Interviewer: What surface does the binder cover on this target, a type II toxin-antitoxin system HicB family antitoxin from Nitrososphaerota?

Designer: It covers the edge of a sheet and the neighbouring helix. All the structures and binding effects here are computed, and none of these binders has been made or tested.

Interviewer: The target sequence, possibly one domain of the protein, is: MAEKRKFTIRIQKAPEGGYSGQCLELPGAISEGETIKELKKNMTEAIELVLESLEEDAKKYKKMVIEIPN

The starting nanobody is: QVQLQESGGGLVQAGDSLRLSCAASGRTFSDYRMGWFRQAPGKEREFVAASGVKTYYADSVKGRFTISRNNAKNTVYLQMNSLKPEDTAVYYCVAVHRKRGYAVYLGRAYDYWGQGTQVTVSS

Numbering is sequential along each chain, and each variant is compared with the parent, the best design so far. Take L to F at position 106, in the binder's CDR3. Is this variant predicted to bind more tightly?

Designer: The starting design has no reliable pose, so the leucine has no known contacts. And no, the variant is predicted to bind about as tightly. It cannot be placed reliably either, so the parent stays.

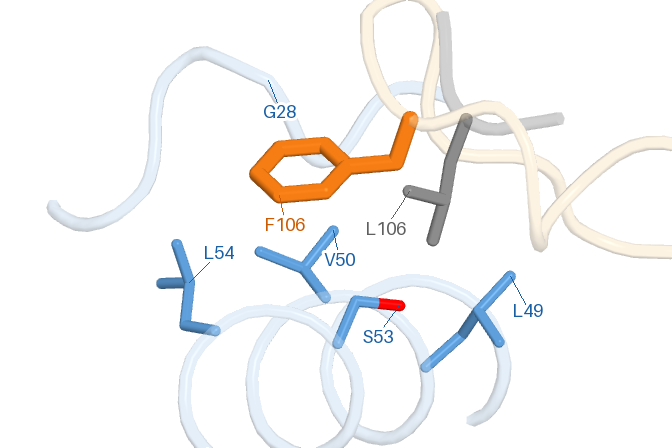
L to F at binder position 106 near target L49, V50 and S53, with the old side chain gray, the new one orange and target residues blue. These views use one predicted model apiece and draw its polar contacts as dashes; the discussion ignores those that don't recur across predictions.

Interviewer: Consider G to F at position 52 in CDR2, with Y to H at position 102 in CDR3. Neither old residue has a known contact. Can the pair be regarded as beneficial?

Designer: Yes, it is predicted to be beneficial, and this becomes the parent. A credible pose appears, with both new side chains against target I30, and binder H102 hydrogen bonding to that residue backbone to backbone. Covering an exposed hydrophobic residue while pairing with its strand plausibly anchors the binder, though neither substitution can be credited alone.

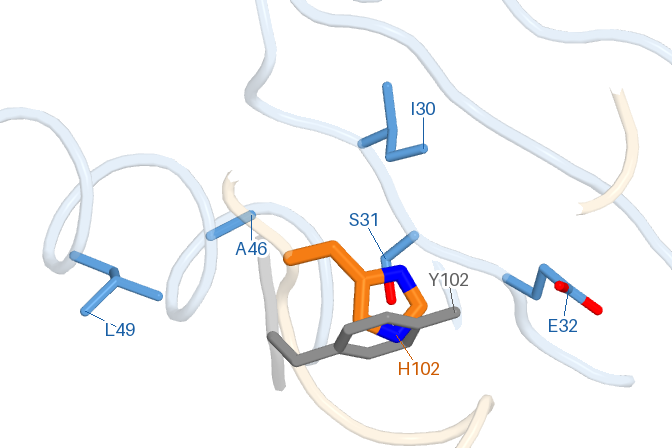
Y to H at binder position 102, with target I30, S31, E32, A46 and L49.

Interviewer: Binder F52 now rests on target I30. Is binding gained or reduced with F to W at position 52?

Designer: Reduced, in the prediction, and the pose becomes uncertain. Tryptophan's double ring may be too bulky for the space that phenylalanine fills.

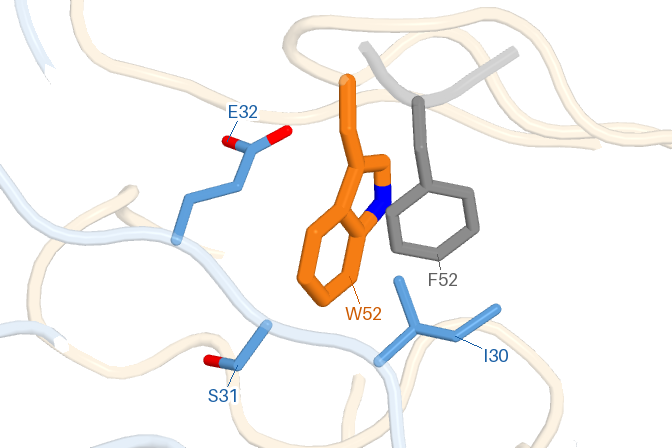
F to W at binder position 52, with target I30, S31 and E32.

Interviewer: In CDR3, the backbone of G101 hydrogen bonds to target E45, and A109 only grazes target L49. Gain, loss or no change from G to I at position 101 with A to G at position 109?

Designer: A large predicted loss, with no dependable pose. Isoleucine could crowd the loop where it meets the helix, and the new glycine could loosen it, but this variant cannot separate the two effects.

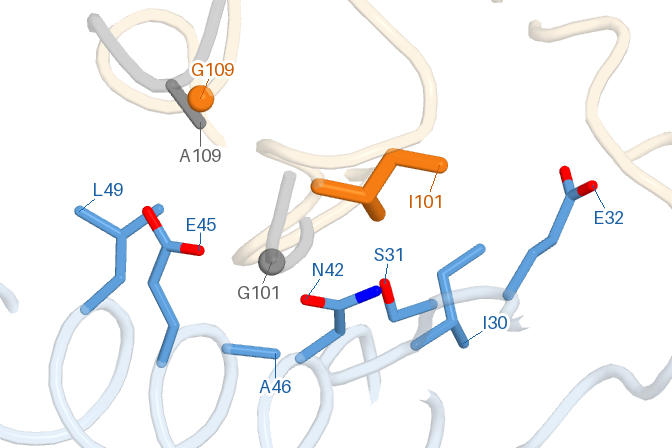
G to I at binder position 101 and A to G at position 109, laid onto the parent's pose, with target I30, N42, E45 and L49.

Interviewer: How does G to L at position 101 alone, replacing that same glycine beside target E45, stack up against the parent?

Designer: Behind it on predicted binding, and without a settled pose. Glycine has no side chain and allows backbone angles that other residues resist, and either property might matter here.

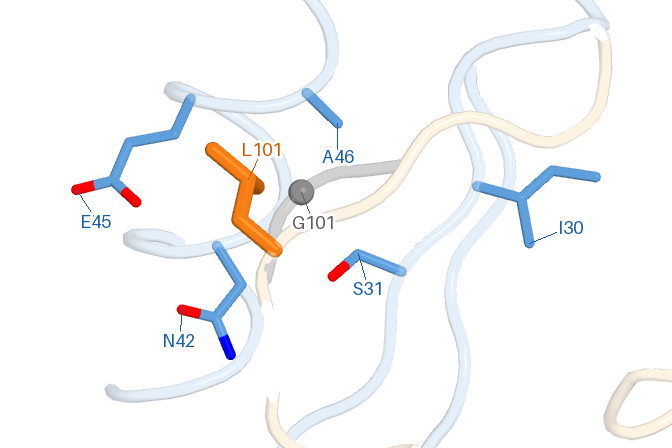
G to L at binder position 101, with target I30, S31, N42, E45 and A46.

Interviewer: Y105 in CDR3 lies against target G28. With Y to K at position 105, does the variant bind more tightly?

Designer: No, it is predicted to bind less tightly, and its placement is unclear. A glycine leaves the target's backbone exposed, and a flat ring probably covers that better than a flexible, charged chain.

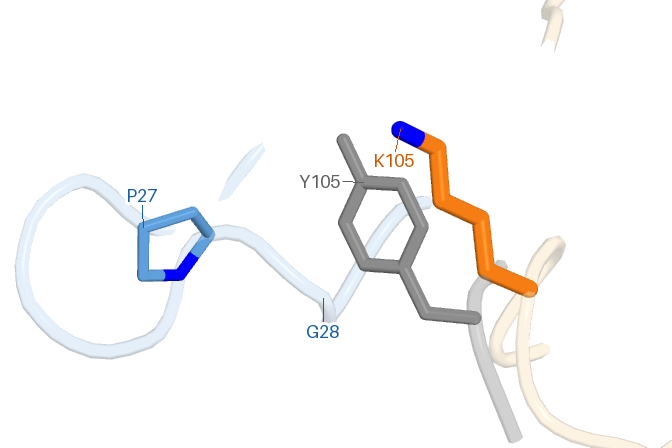
Y to K at binder position 105, with target P27 and G28.

Interviewer: Y56 in CDR2 also touches target I30. Does Y to L at position 56 count as beneficial?

Designer: No, it is inconsequential in the prediction, so tyrosine stays. Leucine still touches I30, suggesting that this contact needs no aromatic ring. Elsewhere, binder K54 gains a hydrogen bond to target Q22, binder H102 gains one to the backbone of I30, and binder V53 leaves target P15, with no clear net effect.

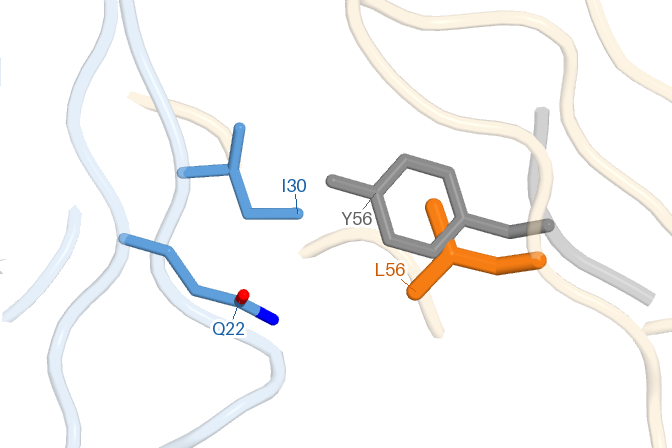
Y to L at binder position 56, with target Q22 and I30.

Interviewer: Return to binder G101 and its backbone bond to target E45. Is binding gained or reduced with G to H at position 101?

Designer: Predicted binding is reduced, and the pose is again unreliable. A polar ring fares poorly just as the aliphatic side chains do, which points to a limit on space or backbone shape more than on polarity.

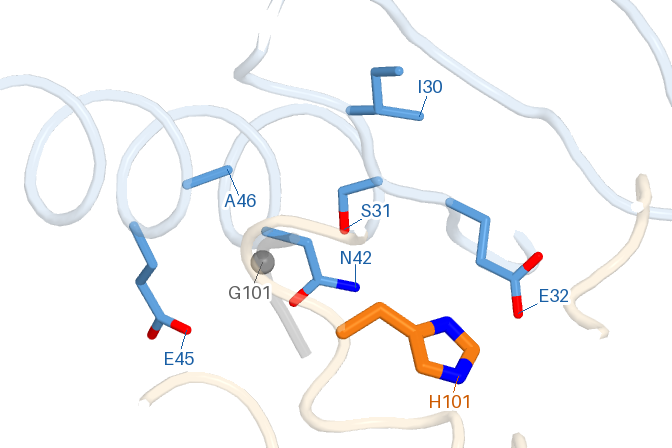
G to H at binder position 101, with target I30, S31, N42, E45 and A46.

Interviewer: In the current parent, binder L106 sits against target S53 on the helix. Gain, loss or no change from L to V at position 106?

Designer: A predicted gain, and valine is carried forward. It touches S53 just as leucine does, while binder V53 loses its contact with target P15. Those contacts do not explain the improvement.

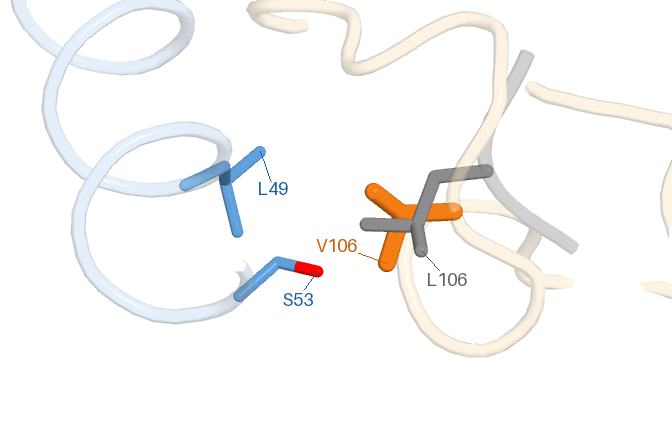
L to V at binder position 106, with target L49 and S53.

Interviewer: K99 in CDR3 lies against target E34, forms a salt bridge with it, and hydrogen bonds through its backbone to target N42. How does K to Y at position 99 compare with the parent?

Designer: It comes out ahead in the prediction and becomes the new parent. Tyrosine keeps the bond to N42 and spreads across target E32, G33 and E34. The lysine's salt bridge goes, as does one from binder R98 to E34. Exposed salt bridges often contribute little because water competes for the charges, so a ring lying over the glycine may be worth more.

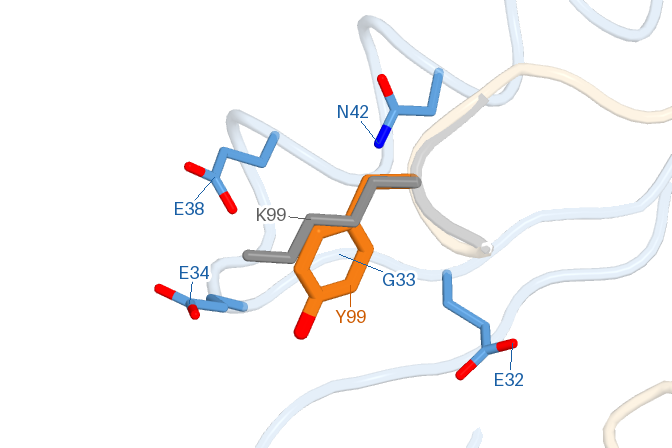
K to Y at binder position 99, with target E32, G33, E34 and N42.

Interviewer: Binder F52 rests on target I30, and A103 in CDR3 on target L49 and V50. Does F to M at position 52 with A to Q at position 103 give tighter binding?

Designer: No, the variant is predicted to bind much less tightly. Both new residues keep those partners, but binder V106 loses target S53. Binder R33 and R98 gain salt bridges to target E16, and binder V53 reaches target S20, so the binder seems to shift. Glutamine may be too large and polar for the hydrophobic patch, or methionine may cover I30 less well. Either could be responsible.

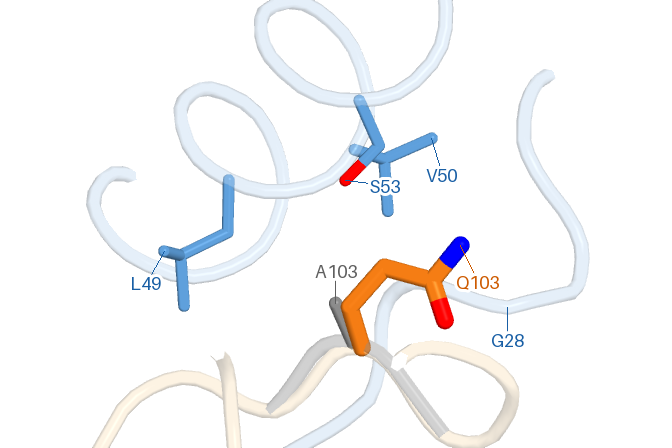
A to Q at binder position 103, with target G28, L49, V50 and S53.

Interviewer: V104 in CDR3 contacts target G28 and I30, and its backbone pairs with that of G28. Can V to Q at position 104 be considered beneficial?

Designer: No, it is predicted to be strongly detrimental, and no trustworthy pose remains. Valine favors an extended backbone and offers I30 a compact hydrophobic partner. Glutamine probably serves both roles less well.

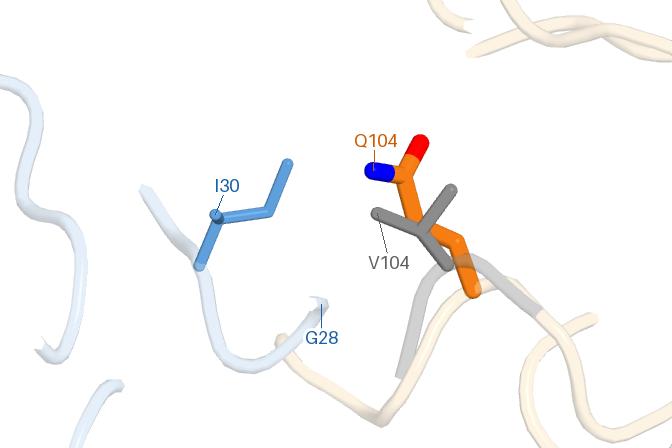
V to Q at binder position 104, laid onto the parent's pose, with target G28 and I30.

Interviewer: Binder V106 touches target S53. Is binding gained or reduced with V to Y at position 106?

Designer: Neither, it is essentially unchanged in the prediction, and valine stays. Tyrosine also touches S53. The position apparently has room for a ring, so small size alone is unlikely to explain valine's advantage over leucine.

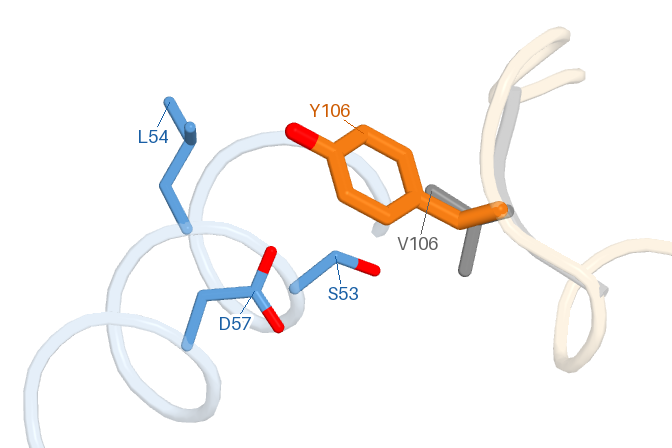
V to Y at binder position 106, with target S53, L54 and D57.

Interviewer: In CDR3, R100 forms a salt bridge with target E45 and a backbone hydrogen bond to target S31, while R108 bridges to target E52 and E56. Gain, loss or no change from R to Y at both positions, 100 and 108?

Designer: A large loss in predicted binding, and the pose is no longer credible. Removing both positive charges facing this acidic helix is the likely cause, though their shares are unresolved.

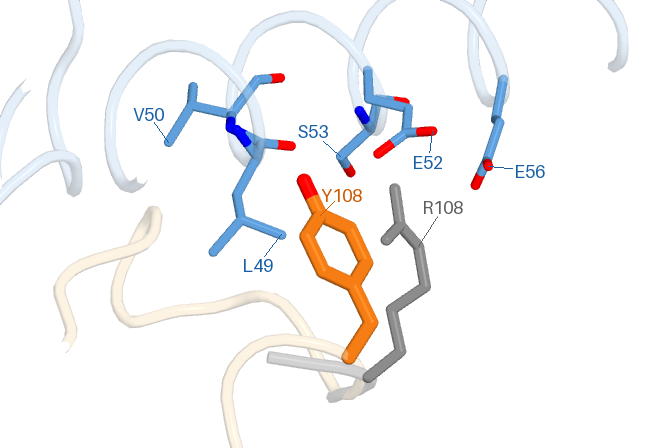
R to Y at binder position 108, laid onto the parent's pose, with target L49, E52, S53 and E56.

Interviewer: R33 in CDR1 forms a salt bridge with target E32. How does R to Y at position 33, combined with R to Y at position 108 opposite target E52 and E56, stack up?

Designer: Far behind the parent in the prediction, with no convincing pose. Tyrosine cannot replace the charge pairing at either site. Both variants lacking binder R108 do badly, but each also lacks another arginine, so its own contribution remains uncertain.

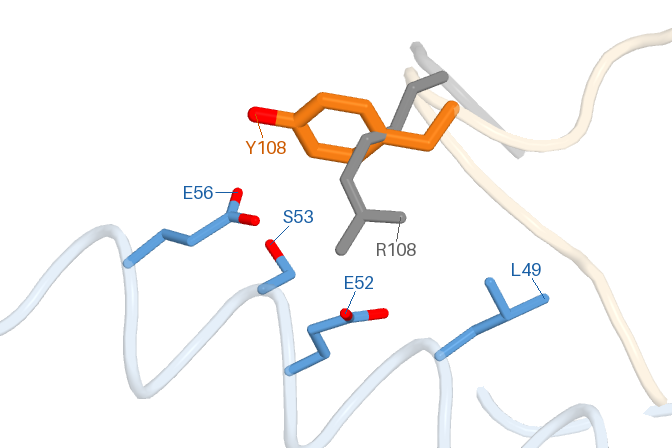
R to Y at binder position 108, laid onto the parent's pose, with target L49, E52, S53 and E56.

Interviewer: Take R to Y at position 100 by itself, where the arginine meets target S31 and E45. Does that variant bind more tightly?

Designer: No, it is expected to bind far less tightly. Tyrosine keeps the backbone bond to S31, but the salt bridge to E45 disappears. So do the bond from binder G101 to E45 and the salt bridge from framework E44 to target K60. New contacts, from binder R33 to target E16 and binder V53 to target P15 and S20, do not compensate. Unlike the lysine at position 99, this arginine seems to hold the loop against the helix.

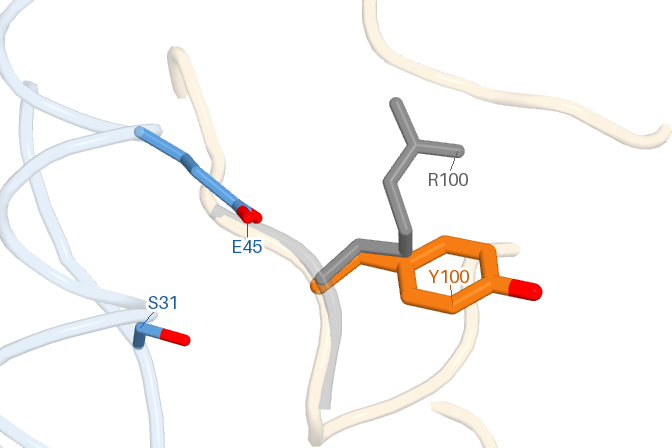
R to Y at binder position 100, with target S31 and E45.

Interviewer: Which design is best overall?

Designer: The one with G to F at position 52, K to Y at 99, Y to H at 102 and L to V at 106. It has a confidently modelled interface and is predicted to bind far better than the start.

Its sequence is: QVQLQESGGGLVQAGDSLRLSCAASGRTFSDYRMGWFRQAPGKEREFVAASFVKTYYADSVKGRFTISRNNAKNTVYLQMNSLKPEDTAVYYCVAVHRYRGHAVYVGRAYDYWGQGTQVTVSS

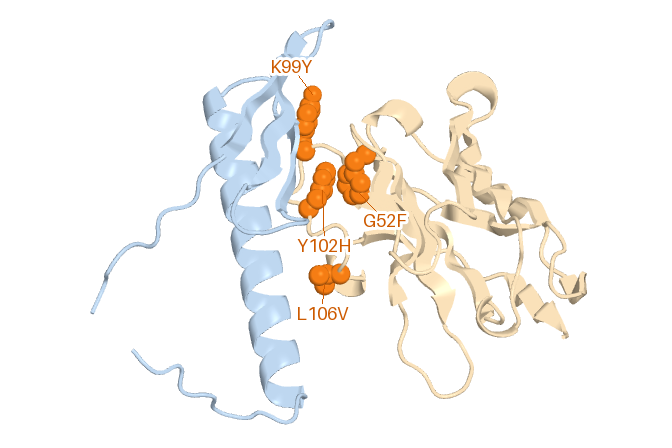
The whole final complex, with the target pale blue, the binder pale orange and the side chains that differ from the start as orange spheres.

Interviewer: What does this target want from a binder?

Designer: The predictions favor a CDR3 that runs along the exposed strand, with the backbones of binder R100, H102 and V104 bonded to target S31, I30 and G28. They favor hydrophobic cover for target I30 from binder F52, V104 and either tyrosine or leucine at 56, and flat rings at binder positions 99 and 105 over the target's glycines. Binder A103 meets the helix's hydrophobic patch, while valine and tyrosine serve about equally at 106.

Positive charge facing the target's glutamates is favored most clearly at binder R100, and probably at R33 and R108, which change only in pairs. In the binder, the predictions argue against replacing G101, enlarging F52 to tryptophan, or putting long polar side chains at 104, 105 and possibly 103.